# Editing a minibinder against a putative metal-dependent phosphohydrolase

The target is a putative metal-dependent phosphohydrolase from an Acidobacteriota bacterium.

Target sequence: MPEHILLKRGPLTDEEWAIMKQHPIVGERICSPLKSFRLVLPVIRHHHEKMDGSGYPDGLKGEQIPITVRILQIVDIYDALTTERPYRKALPPEEAFSIMRAEAERGWWDASVLDEFEAMVLGYTLLQPARSGRE

Starting binder sequence: QEYRRRYHKFNLSSADELIENIGPPIEELEEYIEEDSEYAEAKEAVLEELKRFLRLLKIARELLRAILRRQ

In silico complex, binder last:
Amino acid sequence: MPEHILLKRGPLTDEEWAIMKQHPIVGERICSPLKSFRLVLPVIRHHHEKMDGSGYPDGLKGEQIPITVRILQIVDIYDALTTERPYRKALPPEEAFSIMRAEAERGWWDASVLDEFEAMVLGYTLLQPARSGRE
Amino acid sequence: QEYRRRYHKFNLSSADELIENIGPPIEELEEYIEEDSEYAEAKEAVLEELKRFLRLLKIARELLRAILRRQ
């Protein structure tokens, strides 16, 4: 994997983007001989897939994406939106969920997992009724 | 068909199993990087992803528990 693509901060060319999409495959190959990696290899390979098949590297759709990966995606995106970045302030939870729901409606994320996560974050960890549209 | 969902046995156990089993991969990869510098930058990128995933898996486990409680 070319180091300059892994660490590049500007826009990627089409060729660099094609190489970057191979990163999960390279990571899986590098780690596949390691005996303790059996359970984490699917996460390494598929954590960039999207429910509509527009993700990478394999273009998996819907239930082809392992449930643990779909769950981790939801948590990952929420963490990214709600963590302060050098380029962007952390979003409040409600705003993050608004964005994530729009993306799920485009077919990117598992909407059922998102609903449960939102209920957990906004209400169920406190044992109060939560409004998520799925209750 | 929800056989793949078999959440009484699979989903919570899968998250717990990953949490219990992501520590050895992190340690094994750290040793691998120290012993063999080939692809060190890619190995370090995977290491950073695994450490992040461990933190996120604890949250994912709580999500799975909430889903299963709703039965």

All structures and binding outcomes here are computed predictions, and none comes from an experiment.

## Leu50 to Met

Compared with the starting design, the binder carrying Leu50 to Met shows about the same predicted affinity, so the start remains the running best. Leu50, in the binder's second helix, rests against target Phe37, whereas Met reaches target Val40 and Ile44. One hydrophobic fit seems to replace another of similar value.

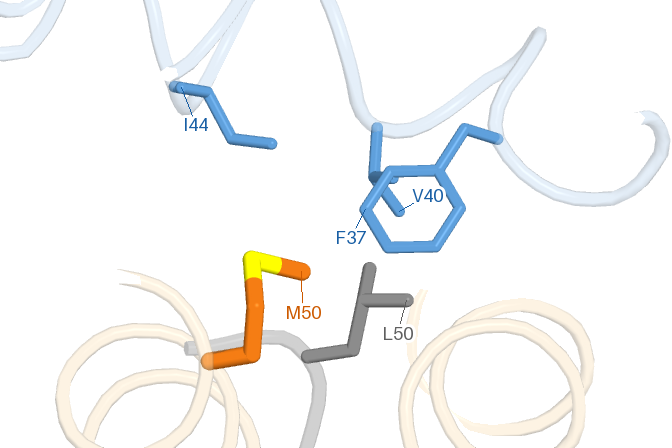
Binder Leu50 to Met, with the old side chain in gray, the new one in orange and target Phe37, Val40 and Ile44 in blue. Only one of the repeated predictions is pictured each time, with dashes for its possible hydrogen bonds; the description keeps to bonds found in a majority of the models.

## Tyr32 to Ser, Arg52 to Tyr and Glu62 to Ala

In the modelled complex, Tyr32 to Ser, Arg52 to Tyr and Glu62 to Ala are together roughly affinity-neutral, and are not kept. In the binder's first helix, the small Ser32 gives up most of the contact Tyr makes with target Leu34. In the second, Tyr52 replaces a salt bridge to target Asp76 with hydrogen bonds to Asp76 and Asp79, which may compensate. Binder position 62 makes no lasting contact either way.

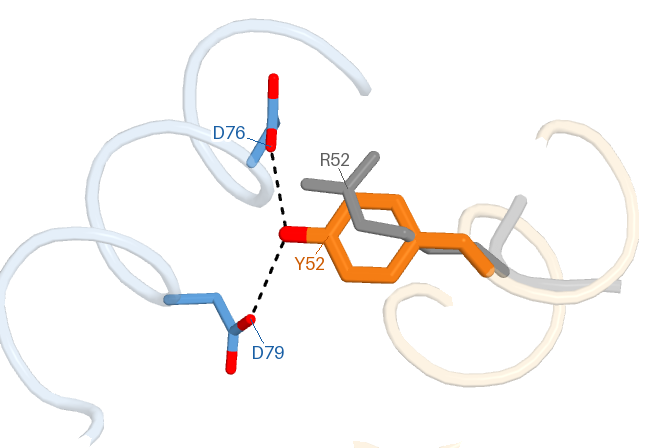
Binder Arg52 to Tyr beside target Asp76 and Asp79.

## Pro24 to Ala

The Pro24 to Ala variant's predicted affinity seems about the same as that of the running best, which stays. Either residue at this first-helix position only grazes target Ser36. Binder Leu18 loses its contact with target Thr68 at no evident cost.

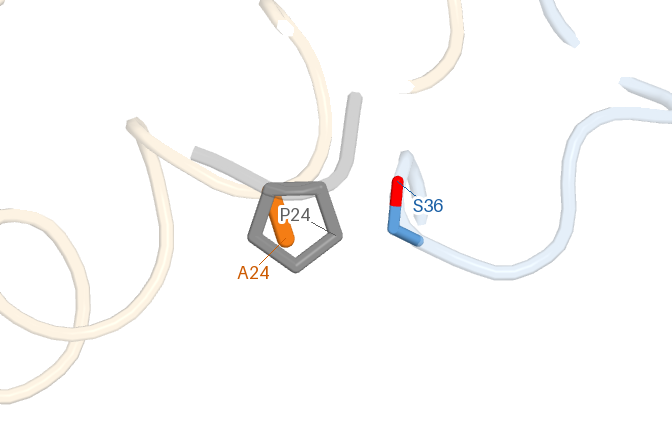
Binder Pro24 to Ala near target Ser36.

## Arg55 to Thr

By prediction, Arg55 to Thr appears neutral for binding, and it is not adopted. The short Thr loses the salt bridge from the second helix to target Asp79, while binder Leu29 gains contact with target Cys31. Either the bridge is worth little or the new packing offsets its loss.

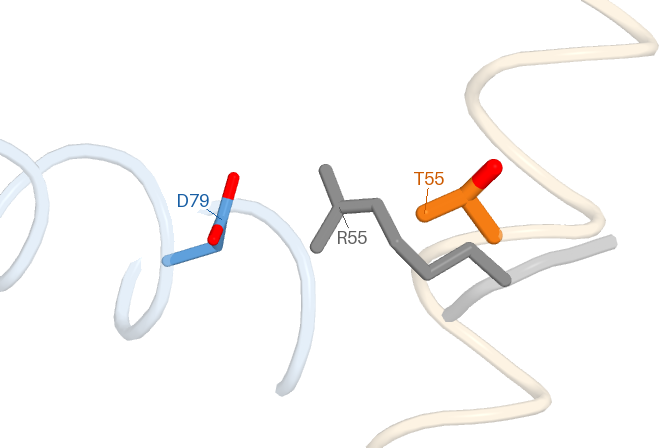
Binder Arg55 to Thr near target Asp79.

## Arg52 to Lys

With Arg52 to Lys, computed affinity holds, and the running best is unchanged. Both side chains are long and positive, and both form a salt bridge with target Asp76, which probably explains the tie.

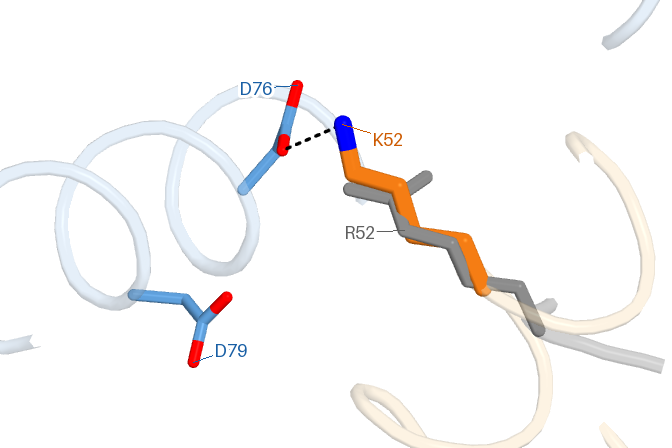
Binder Arg52 to Lys beside target Asp76 and Asp79.

## Leu18 to Gln, Leu29 to Ala and Leu63 to Lys

Against the running best, the variant with Leu18 to Gln, Leu29 to Ala and Leu63 to Lys loses on predicted affinity and is dropped. Beforehand, first-helix Leu18 and Leu29 lie against target Thr68 and Phe37 respectively, and second-helix Leu63 has no stable partner. The variant cannot be placed reliably on the target, so its contacts are unknown. Loss of hydrophobic surface is a plausible cause, but no single edit can be blamed.

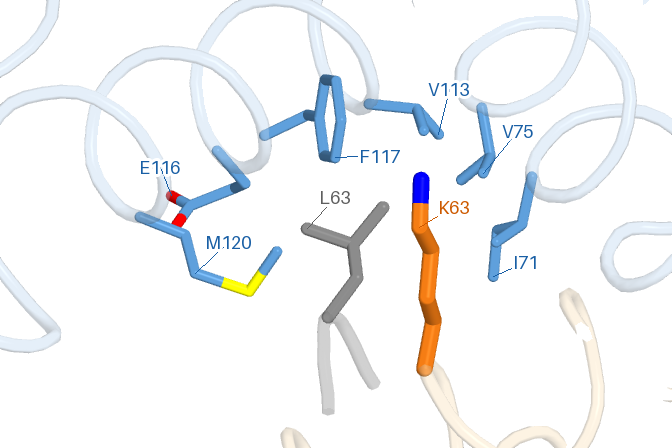
Binder Leu63 to Lys, overlaid on the earlier design's pose, with target Ile71, Val75, Val113, Glu116, Phe117 and Met120.

## Tyr32 to Leu, Leu50 to Arg and Arg70 to Phe

Relative to the running best, the binder carrying Tyr32 to Leu, Leu50 to Arg and Arg70 to Phe shows a loss of predicted affinity and is set aside. Originally, binder Tyr32 meets target Leu34, binder Leu50 meets target Phe37, and binder Arg70 just brushes target Tyr124. No dependable pose emerges for the variant. A charge at position 50, where hydrophobic Met is tolerated, is a reasonable suspect, though that edit is not tested alone.

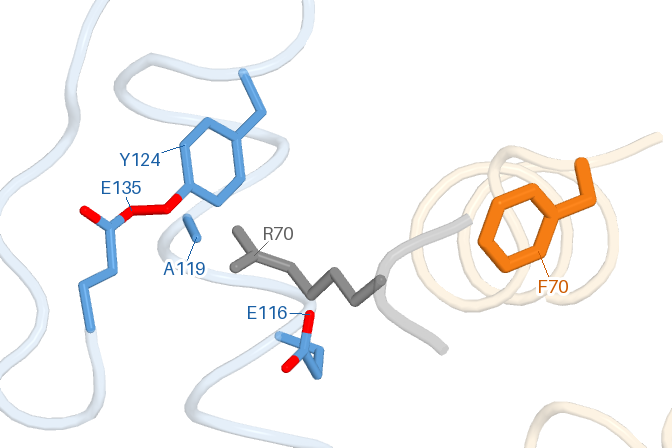
Binder Arg70 to Phe, overlaid on the earlier design's pose, with target Glu116, Ala119, Tyr124 and Glu135.

## Phe53 to Arg

For the modelled complex, Phe53 to Arg is an affinity-reducing change, and Phe stays. Its ring extends from the second helix to target Val43, His47 and Leu72. With Arg, the binder's placement becomes uncertain. This largely nonpolar patch probably cannot repay the cost of stripping water from a charged group.

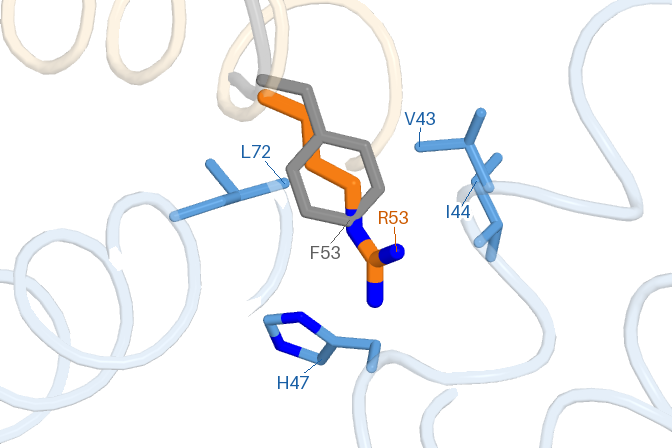
Binder Phe53 to Arg with target Val43, Ile44, His47 and Leu72.

## Tyr39 to Glu and Leu57 to Tyr

With Tyr39 to Glu and Leu57 to Tyr, predicted affinity is higher, and this variant becomes the running best. In the loop between the binder's helices, Glu39 keeps Tyr's contact with target Ile30 and adds a salt bridge to target Arg29. In the second helix, the larger Tyr57 settles against target Leu72, which Leu scarcely reaches.

The pose also shifts. Binder Leu18 and Val46 pick up target Val40 and Gly27 respectively, binder Glu49 hydrogen-bonds to target His23, and binder Asn21 leaves target Leu39. Charge pairing and fuller packing may both help, but their shares cannot be separated.

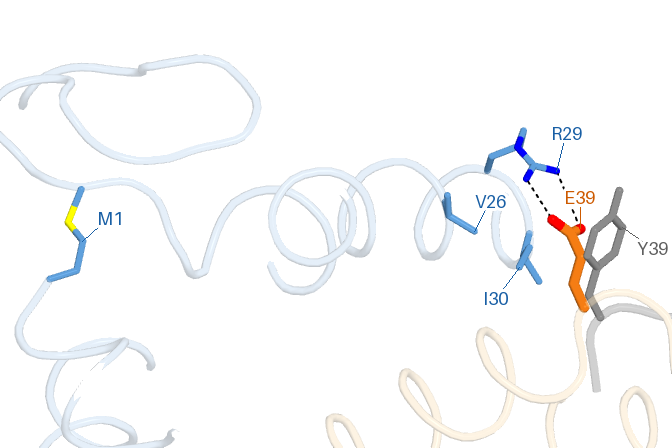
Binder Tyr39 to Glu with target Met1, Val26, Arg29 and Ile30.

## Ala45 to Arg

In the calculations, Ala45 to Arg appears neutral for binding and is not carried forward. Ala45, in the second helix, has no consistent contact, while Arg reaches target His23. Restraining so flexible a side chain may cost about as much as the contact returns.

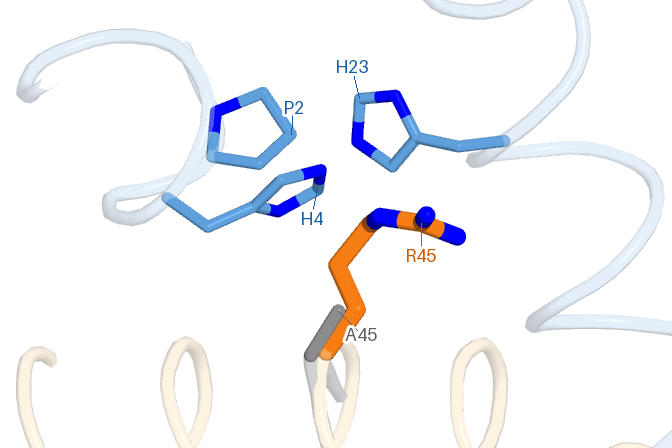
Binder Ala45 to Arg with target Pro2, His4 and His23.

## Pro24 to Leu

As a result of Pro24 to Leu, predicted affinity increases, giving a new running best. Leu, like Pro, only skims target Ser36, so the contacts do not explain the gain. Removing a proline from a helix is not a sufficient explanation either, since Ala here is neutral in the starting design.

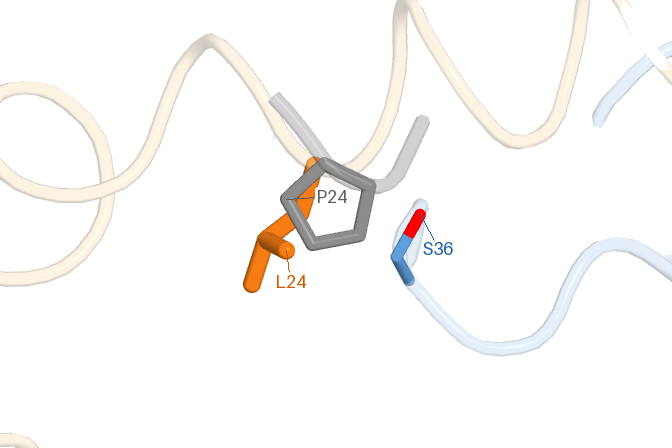
Binder Pro24 to Leu near target Ser36.

## Leu29 to His and Glu41 to Tyr

The variant with Leu29 to His and Glu41 to Tyr loses to the running best on computed affinity and is discarded. Binder Leu29 nestles against target Cys31 and Phe37, but the more polar His holds neither. In the second helix, Tyr41 reaches target Pro2, where Glu has no regular partner.

The binder moves, so that its Pro25 trades target Ser36 for Leu34, its Ala42 meets target His23 and Val26, and its Glu17 and Leu18 leave target Leu39. The new contacts may not make up for the lost hydrophobic packing, although neither edit is isolated.

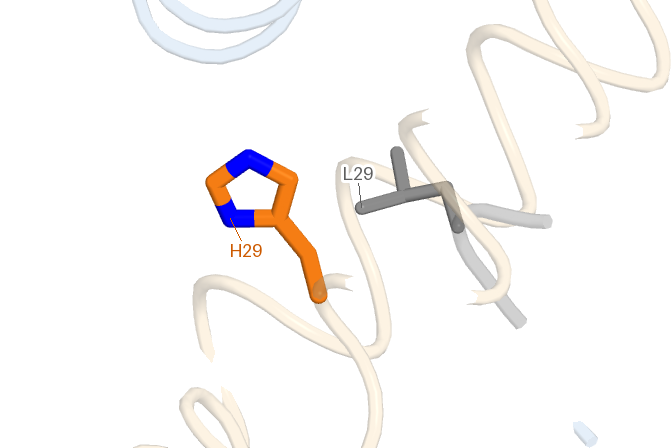
Binder Leu29 to His, with the old binder overlaid on the new pose and no target residue close enough to draw.

## Val46 to Ser

Compared with the running best, the binder carrying Val46 to Ser shows a large loss of predicted affinity, so Val is retained. From the second helix, Val46 fits against target Gly27, Cys31 and Ile44. Ser hardly reaches the first two and misses the third. Contacts from binder Leu29 to target Cys31 and binder Glu62 to target Met120 also disappear. A smaller, polar side chain likely leaves this nonpolar site underfilled.

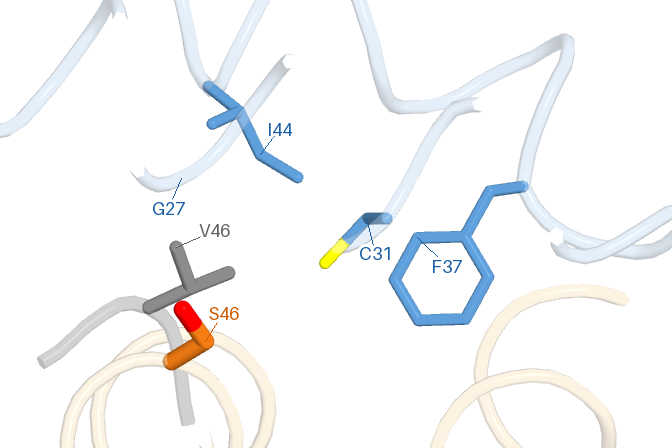
Binder Val46 to Ser with target Gly27, Cys31, Phe37 and Ile44.

## Glu49 to Leu

In the modelled complex, Glu49 to Leu is an affinity-enhancing change, and it joins the running best. This second-helix position gives up a hydrogen bond to target His47 but still lies against that residue. Leu may be easier to bury there than a carboxylate.

Elsewhere, binder Tyr7 gains packing and a hydrogen bond with target His46, and binder Arg6 nears the like-charged target Arg45. Binder Pro25, Leu29 and Leu63 lose target Ser36, Cys31 and Val113 respectively, so the effect may not be purely local.

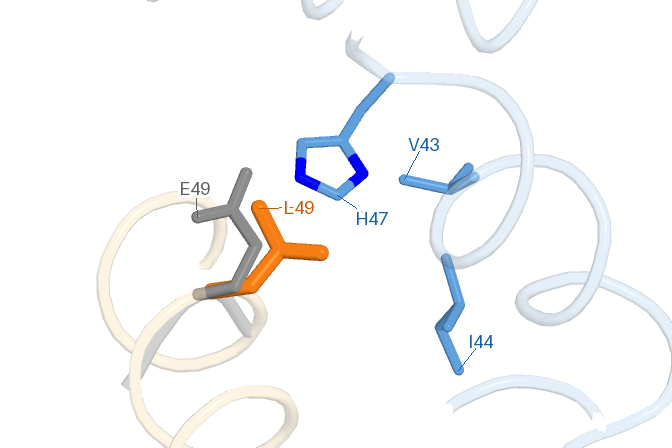
Binder Glu49 to Leu with target Val43, Ile44 and His47.

## Pro25 to Ala

By prediction, Pro25 to Ala boosts binding, and it is kept. In the first helix, Pro25 contacts target Phe37 and Val40, while Ala contacts Ser36 and Phe37. As the pose adjusts, binder Leu18, Asn21 and Leu50 gain target Thr68, Leu39 and Ile44 respectively. Binder Tyr7 releases target His46, and binder Arg6 moves away from target Arg45. A more regular helix and less charge repulsion could both contribute.

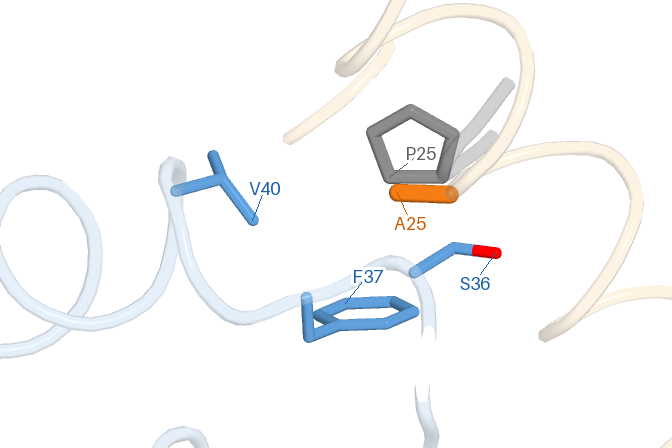
Binder Pro25 to Ala with target Ser36, Phe37 and Val40.

## Leu18 to Met, Phe53 to Trp and Arg70 to Asn

With Leu18 to Met, Phe53 to Trp and Arg70 to Asn, computed affinity increases, and all three are adopted. Binder Met18 keeps the contact with target Thr68. Binder Trp53 lays a larger ring on the same target residues as Phe: Val43, Ile44, His47 and Leu72. Binder Asn70 exchanges Arg's salt bridge to target Glu116 for contact with target Leu127.

In the shifted pose, binder Arg5 meets target Ala119, and binder Tyr7 meets target Glu116 and Met120. Binder Ala25, Leu49 and Leu50 lose target Ser36, His47 and Val40 respectively. Trp may fill its site better, but the gain can only be credited to the combination.

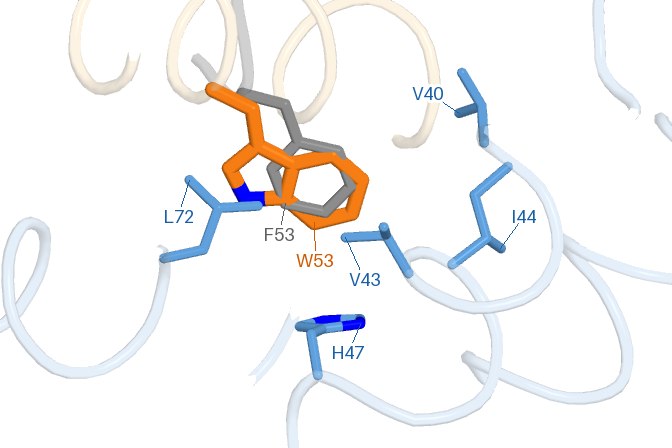
Binder Phe53 to Trp with target Val40, Val43, Ile44, His47 and Leu72.

## The resulting design

This last variant is the overall best and is predicted to bind far better than the start. It carries Leu18 to Met, Pro24 to Leu, Pro25 to Ala, Tyr39 to Glu, Glu49 to Leu, Phe53 to Trp, Leu57 to Tyr and Arg70 to Asn.

Final binder sequence: QEYRRRYHKFNLSSADEMIENIGLAIEELEEYIEEDSEEAEAKEAVLELLKRWLRLYKIARELLRAILRNQ

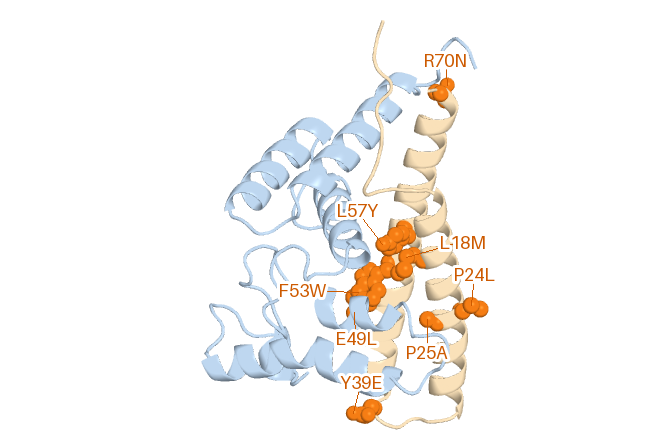
The final complex, with the target in pale blue, the binder in pale orange and the side chains that differ from the start as orange spheres.

## What this target wants from a binder

The predictions favor a hydrophobic center on the binder's second helix. The clearest needs are a nonpolar side chain such as Val at 46, against target Cys31, and an aromatic ring at 53, against target Val43, Ile44, His47 and Leu72. Binder Ala25, Leu29 and Leu50 surround target Phe37, with Met also tolerated at 50, and binder Leu56 and Tyr57 cover target Leu72. Leu is preferred to Glu at 49 and to Pro at 24, though the final contacts explain neither. Binder Tyr7, Phe10, Leu64 and Ile67 gather around target Met120, but no edit tests them.

Around this center, binder Glu39 pairs with target Arg29, and binder Glu28 hydrogen-bonds to the target loop at Lys35 and Ser36. Binder Arg52 and Arg55 complement target Asp76 and Asp79, yet each can be replaced in the starting design with little predicted change.

The predictions argue against a small polar residue at binder position 46 and against Arg at 53. Less certainly, because the evidence comes from combined edits, they also disfavor Arg at 50 and a smaller or more polar residue at 29.